# Designing a minibinder against a Uma2 family endonuclease

The surface covered by this binder combines a helical flank with the face of neighboring strands and their loops. It belongs to a Uma2 family endonuclease from Roseburia sp. 1XD42-69. The binder has 75 residues in three helices, the first of which lies along the site.

Target sequence: MYPAPGYQHRIINSNIHTKIKTGLKDSICLVTMENLDFKYHPDVNDDYVCSDIMVICDRKYLKGGTYSGVPKFIAETLSPSSARRDRREKKDIYEAAGVEEYWIVTPHGSLEIYYLQDGRYILEQGYVLQEDKEDEDYKSFLRISRYM

Starting design: SEEAAERFERDRNRLIVYALLVFFIRSENYKAAKLTFEELKEIQEKYPLPDFEKAFKRVERNYERLKKKAEEESQ

The predicted pose of the binder on its target:
Amino acid sequence: MYPAPGYQHRIINSNIHTKIKTGLKDSICLVTMENLDFKYHPDVNDDYVCSDIMVICDRKYLKGGTYSGVPKFIAETLSPSSARRDRREKKDIYEAAGVEEYWIVTPHGSLEIYYLQDGRYILEQGYVLQEDKEDEDYKSFLRISRYM
Amino acid sequence: SEEAAERFERDRNRLIVYALLVFFIRSENYKAAKLTFEELKEIQEKYPLPDFEKAFKRVERNYERLKKKAEEESQ
Repeated sequence: MYPAPGYQHRIINSNIHTKIKTGLKDSICLVTMENLDFKYHPDVNDDYVCSDIMVICDRKYLKGGTYSGVPKFIAETLSPSSARRDRREKKDIYEAAGVEEYWIVTPHGSLEIYYLQDGRYILEQGYVLQEDKEDEDYKSFLRISRYM
Repeated sequence: SEEAAERFERDRNRLIVYALLVFFIRSENYKAAKLTFEELKEIQEKYPLPDFEKAFKRVERNYERLKKKAEEESQ
């Protein structure tokens, strides 16, 4: 019903990046946005992904526009053009690489938060803003998905 | 309508702020968590969302634990 316009992807990424950067002001960790290639198999090949937002805390793996360590955190904001297959592929890549926390955000109001436990992502929390119908009767609710 | 779009964008922002608060709490970053909690609390006070109340109370408890820990470490 209230799908985000095409520019919402950029606004969401900017908001997340700015808030994390502010919170990491005095930290050894840094946050990146779309400007760093993540090489997730550095001992095997040159495969890489460009993640929307990464938090990195081990700067020794930064070399020439690439990062070959393991990000502490990744967030992806899905665009309207994102394929469901791409979402699943990136999730599998980050899980196998050992990224401890991974967010999937959509402009239409869903948020999934995954934590890595024993080599597998566990959906810690899931939220969906649901708007049932009418222009005046906007409904919004949060659904929390936890294993506990 | 523009009002419905504003409510939707506000609620999406609420979710993002909540998630960032969880992230900063898990990172034990008290300074960032404090700023983020104050933002989330302000949103809840100005624009109550009943379906979010349980999540808010849980994260509030986790934030208070972090705050207490940070205050003890500053001694």

All structures and outcomes here are computed by a model, and none has been tested experimentally. Each trial replaces binder residues in the running best, initially the starting design, and is compared with it.

## Trial 1: leucine 15 to valine, alanine 32 to leucine

Leu15, in helix 1, packs against the target's Leu111 and Tyr127, while Ala32, in helix 2, rests on target Gly23. Predicted affinity falls sharply. The model finds no reliable binding position, so contacts cannot identify the responsible replacement.

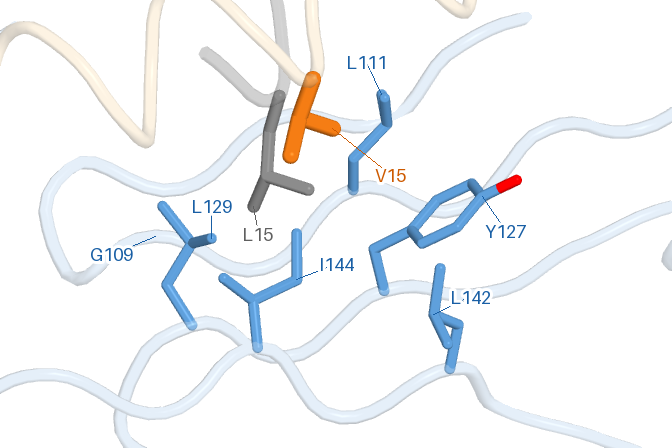
Leucine 15 to valine near target Leu111 and Tyr127, with the old side chain gray, the new one orange and target residues blue. Dashes in these pictures mark polar contacts in a single prediction; the discussion ignores those that don't recur across predictions.

## Trial 2: arginine 26 to alanine, leucine 49 to valine

Arg26, in helix 1, lies against target Tyr115, and the loop residue Leu49 grazes target Ser140. The pair is predicted to be very harmful. Ala26 makes no lasting contact, and Val49 only brushes target Phe141. Losing arginine's reach may matter, though the effects are not separated.

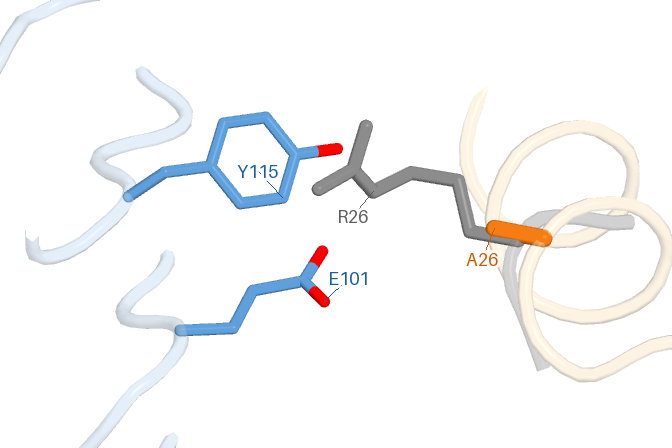
Arginine 26 to alanine, with target Glu101 and Tyr115.

## Trial 3: phenylalanine 24 to tryptophan, arginine 26 to isoleucine

Both sit in helix 1, Phe24 against target Gly23 and Arg26 against target Tyr115. The replacements are predicted to weaken binding greatly. Yet Trp24 spreads over the target's Ile20, Gly23 and Leu24, and Ile26 still meets Tyr115, so packing does not explain the loss.

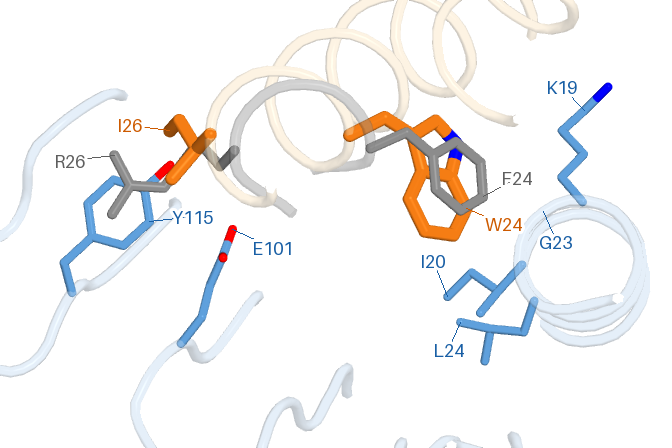
Phenylalanine 24 to tryptophan and arginine 26 to isoleucine, with target Ile20, Gly23, Leu24 and Tyr115.

## Trial 4: phenylalanine 8 to lysine, asparagine 29 to threonine

Phe8, in helix 1, packs against the target's His108, Gly109, Leu129 and Tyr138. The loop residue Asn29 hydrogen-bonds to the backbone of target Gly23. Predicted affinity drops steeply, and the binder's placement becomes uncertain. Burying a charge in place of a ring could be costly, as could shortening the reach to Gly23.

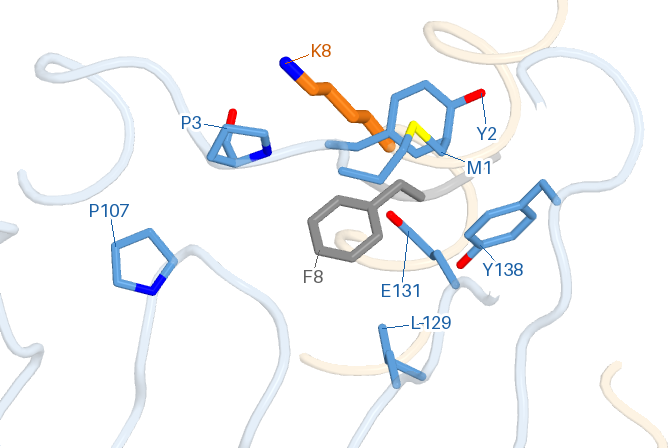
Phenylalanine 8 to lysine, overlaid on the earlier design's pose, near target Leu129 and Tyr138.

## Trial 5: leucine 35 to glutamate

Leu35, in helix 2, has no consistent contact with the target. Its replacement is predicted to be harmless, though not enough to displace the running best. Glu35 just reaches target Thr22, probably leaving its charge exposed to water.

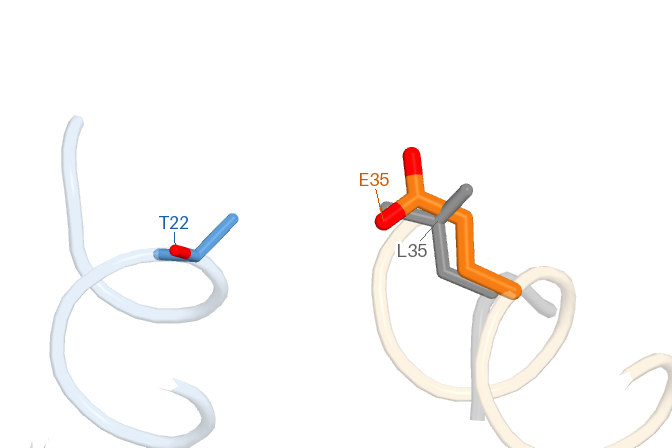
Leucine 35 to glutamate, beside target Thr22.

## Trial 6: arginine 26 to valine

Arg26 packs against target Tyr115. This single replacement is predicted to weaken binding severely. Val26 scarcely reaches the ring, and a new hydrogen bond from binder Asn13 to target Asn15 does not compensate. Since the alanine and isoleucine variants also fare poorly, arginine's length or charge probably matters here.

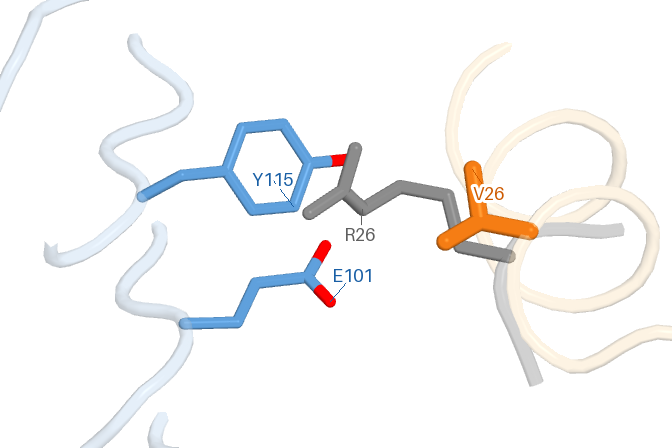
Arginine 26 to valine, with target Glu101 and Tyr115.

## Trial 7: glutamate 9 to isoleucine

Glu9, in helix 1, lightly touches target Gln8. Predicted affinity is essentially unchanged. Ile9 finds no steady partner, suggesting a peripheral position, although binder Ala5 now meets target Tyr2. The starting design remains the running best.

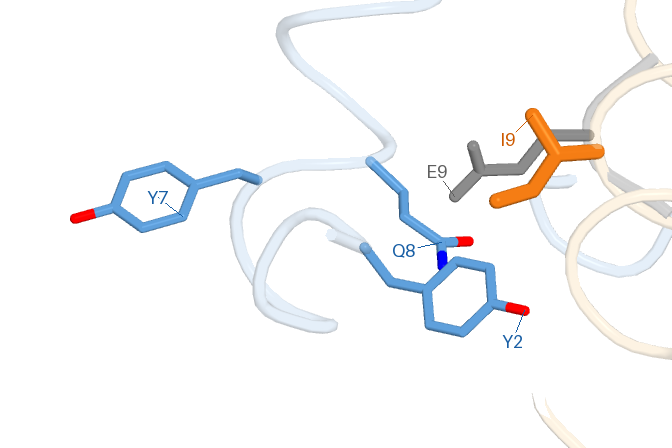
Glutamate 9 to isoleucine, near target Tyr2, Tyr7 and Gln8.

## Trial 8: alanine 55 to leucine

Ala55, in helix 3, only grazes target Ile144. The replacement is predicted to strengthen binding and joins the running best. Leu55 packs against the target's Tyr127 and Ile144. Covering this hydrophobic patch apparently outweighs the lost contact between binder Arg7 and target Tyr138.

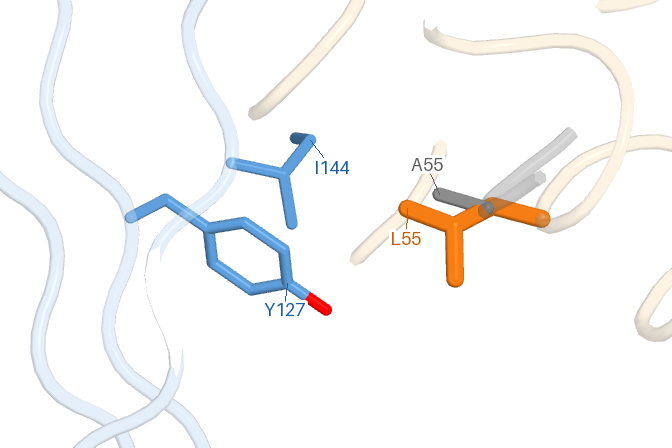
Alanine 55 to leucine, with target Tyr127 and Ile144.

## Trial 9: leucine 15 to isoleucine

Leu15 sits against the target's Leu111 and Tyr127. The replacement is predicted to be neutral and is not kept. Ile15 preserves those contacts and adds target Leu142, so an equally large hydrophobic side chain seems to serve about as well.

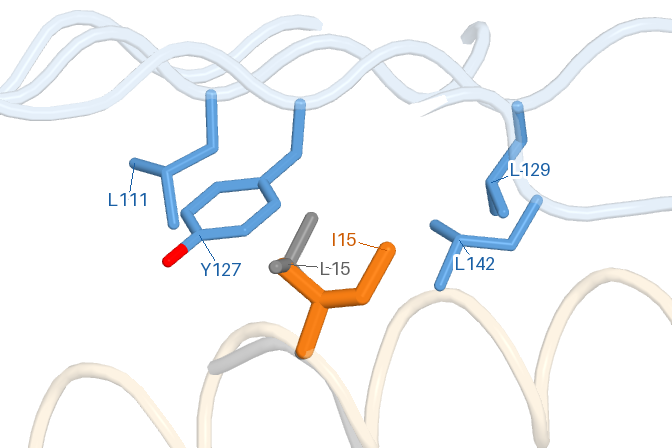
Leucine 15 to isoleucine, among target Leu111, Tyr127 and Leu142.

## Trial 10: alanine 5 to tryptophan, alanine 32 to leucine

Ala5, in helix 1, has no steady target partner, and Ala32 rests on target Gly23. Together the replacements are predicted to be very harmful. Trp5 reaches the target's Tyr2 and Gln8, and Leu32 still touches Gly23. These contacts offer no explanation, but Leu32 also appears in trial 1, hinting that position 32 has little room.

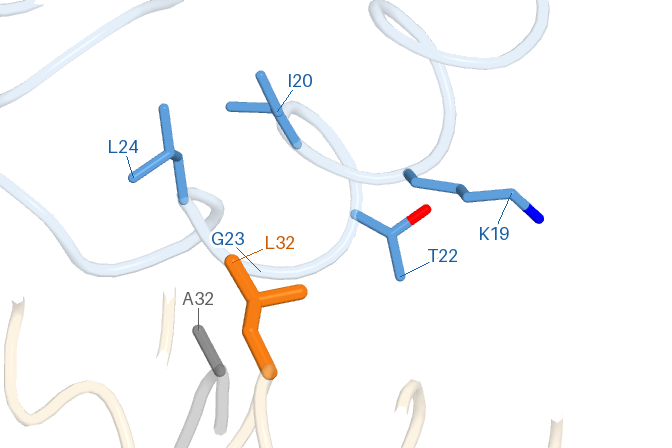
Alanine 32 to leucine, near target Thr22, Gly23 and Leu24.

## Trial 11: arginine 12 to glutamate, leucine 55 to alanine

Arg12, in helix 1, hydrogen-bonds to target Gln8 and the backbone of target Pro107, and packs against target Ile12 and Leu129. Leu55 covers the target's Tyr127 and Ile144. Predicted affinity falls. Glu12 keeps only Ile12, and Ala55 loses Tyr127. Reversing trial 8 probably accounts for at least some of the decline, leaving the cost of Glu12 unclear.

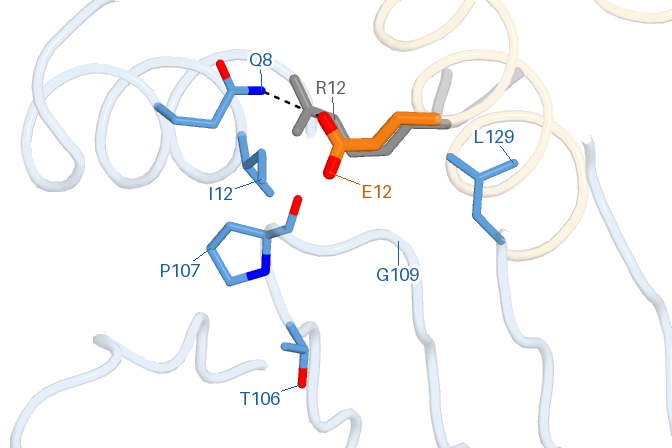
Arginine 12 to glutamate, with target Gln8, Ile12, Pro107 and Leu129.

## Trial 12: valine 22 to leucine, leucine 49 to phenylalanine

Val22, in helix 1, brushes target Tyr115, while Leu49 now packs against target Leu142. The pair is predicted to be helpful, and both enter the running best. Leu22 grazes target Ile113, Phe49 lies on target Leu129 and Ser140, and binder Arg26 gains a salt bridge with target Glu101. Either the ring's packing or the charge pair could contribute.

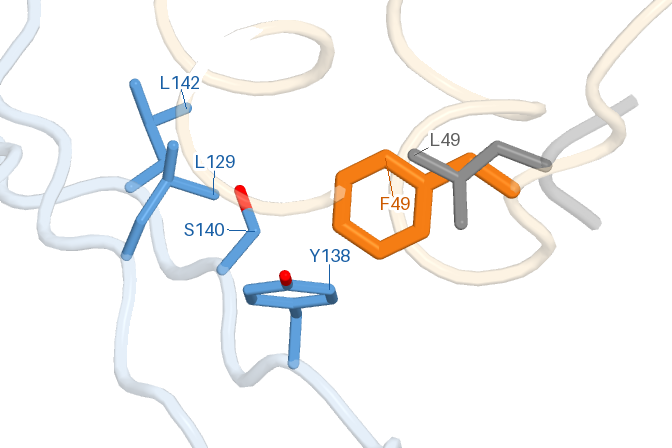
Leucine 49 to phenylalanine, near target Leu129, Ser140 and Leu142.

## Trial 13: asparagine 13 to tyrosine, leucine 20 to alanine

In helix 1, Asn13 just touches target Lys19, and Leu20 packs against the target's Lys19, Ile20 and Trp103. Predicted affinity rises, and both replacements are carried forward. Tyr13 packs against target Asn15 and Lys19 and hydrogen-bonds to the latter. Ala20 makes only light contact, while binder Phe23 gains target Ile20. Tyrosine's reach, repacking around the smaller alanine, or both may be responsible.

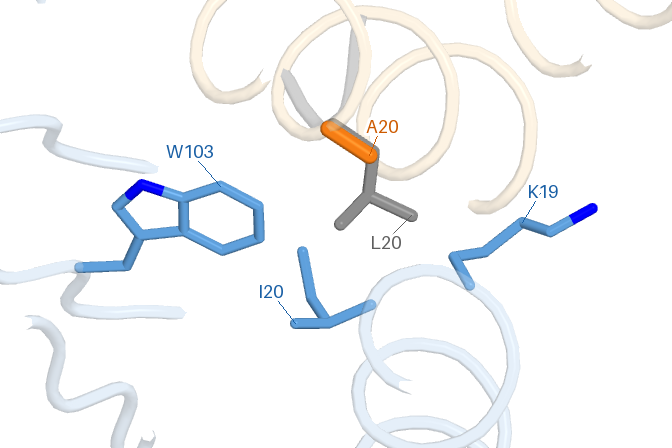
Leucine 20 to alanine, with target Lys19, Ile20 and Trp103.

## Trial 14: tyrosine 13 to threonine, alanine 20 to isoleucine

Tyr13 engages the target's Asn15 and Lys19, and Ala20 grazes target Lys19, Ile20 and Trp103. The pair is predicted to be harmless, and the running best stands. Thr13 nearly loses contact, while the new isoleucine packs against alanine's former neighbors. Gains at one position may offset losses at the other.

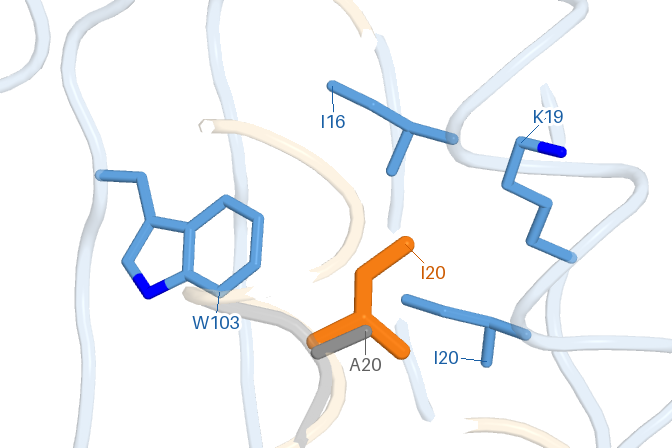
Alanine 20 to isoleucine, near target Lys19, Ile20 and Trp103.

## Trial 15: alanine 19 to proline, aspartate 51 to glutamate

Ala19, midway along helix 1, rests on target Trp103. Asp51, in helix 3, hydrogen-bonds to the backbone of target Leu142. The replacements are predicted to weaken binding substantially. The binder shifts, Pro19 touches target Trp103 and Leu111, and Glu51 loses the hydrogen bond. Proline may distort the helix, and glutamate may be too long.

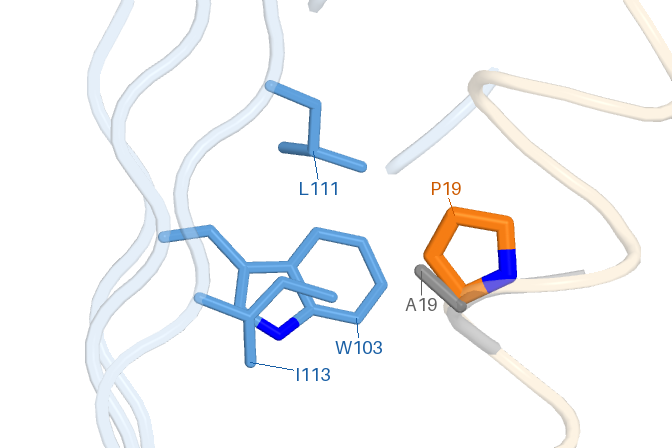
Alanine 19 to proline, with target Trp103, Leu111 and Ile113.

## Trial 16: phenylalanine 24 to alanine, phenylalanine 52 to methionine

Phe24 now covers the target's Ile20, Gly23 and Leu24, while Phe52, in helix 3, skims target Leu142. This pair is predicted to be harmful. Met52 packs against Leu142, but Ala24 loses contact, and binder Tyr18 loses its hydrogen bond to target Tyr127. Uncovering the hydrophobic patch is a plausible cause.

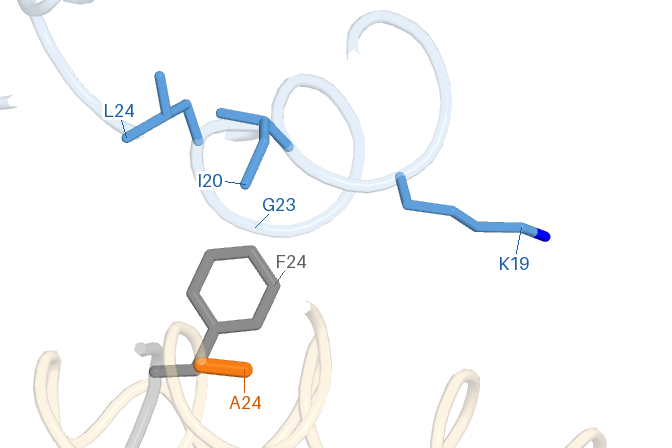
Phenylalanine 24 to alanine, near target Ile20, Gly23 and Leu24.

## Trial 17: phenylalanine 23 to glutamate, phenylalanine 49 to serine

Phe23, in helix 1, packs against the target's Ile20, Phe73 and Glu101, and Phe49 against target Leu129 and Ser140. Predicted affinity falls steeply. The binder shifts, Ser49 loses contact, and Glu23 lies close to the like-charged Glu101. Repulsion probably compounds the loss of aromatic packing.

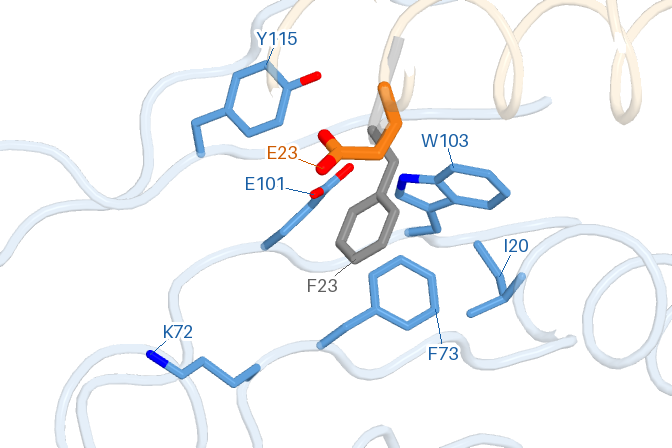
Phenylalanine 23 to glutamate, with target Ile20, Phe73 and Glu101.

## Trial 18: phenylalanine 8 to leucine, phenylalanine 23 to threonine

Phe8 lies against the target's His108, Gly109 and Leu129, and Phe23 against target Ile20, Phe73 and Glu101. The pair is predicted to be very harmful. Leu8 touches target Leu129 and Tyr138 but leaves His108 and Gly109. Thr23 hydrogen-bonds to Glu101 but leaves Ile20 and Phe73. The new bond apparently cannot make up for the missing rings.

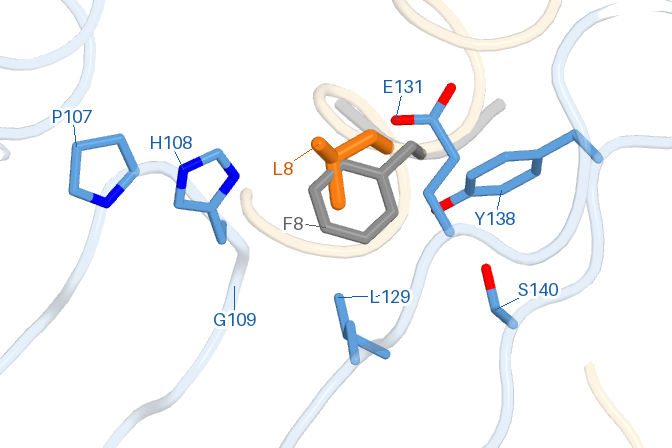
Phenylalanine 8 to leucine, near target His108, Gly109, Leu129 and Tyr138.

## The final design

The overall best comes from trial 13 and carries Tyr13, Ala20, Leu22, Phe49 and Leu55. Its interface is modelled with confidence, and its predicted binding is much stronger than that of the starting design.

Final sequence: SEEAAERFERDRYRLIVYAALLFFIRSENYKAAKLTFEELKEIQEKYPFPDFEKLFKRVERNYERLKKKAEEESQ

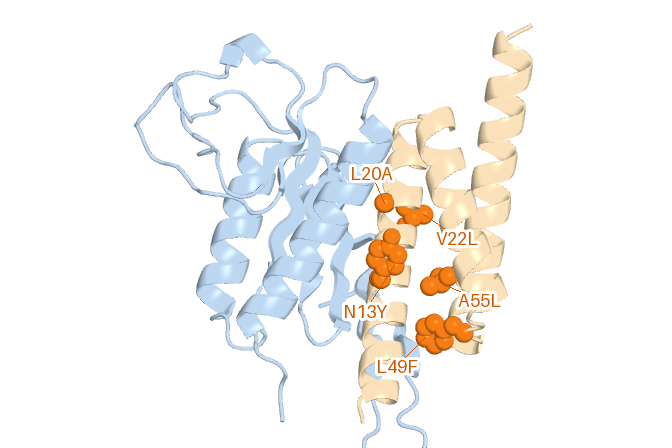
The final complex, with the target pale blue, the binder pale orange and side chains that differ from the start as orange spheres.

## What this target wants from a binder

The predictions favor hydrophobic packing along helix 1, supported by the later loop and helix 3. The clearest evidence comes from single replacements. Binder position 26 favors arginine, beside target Tyr115 and Glu101. Position 55 favors leucine over alanine, to cover target Tyr127 and Ile144, and position 15 accepts leucine or isoleucine.

Paired replacements give more tentative guidance. They favor phenylalanine at binder position 8 against the target's His108 loop, at 23 against target Phe73, at 24 against target Leu24, and at 49, together with Leu22, where the ring covers target Leu129. Positions 13 and 20 work as tyrosine with alanine or threonine with isoleucine. The final model also retains hydrogen bonds from binder Arg12 and Asp51 to the target's backbone, whereas positions 9 and 35 tolerate the changes tried.

The predictions argue against shortening Arg26 and, less directly, against bulk at binder position 32, proline within helix 1, a negative charge facing target Glu101, and small or charged side chains in place of the interface rings.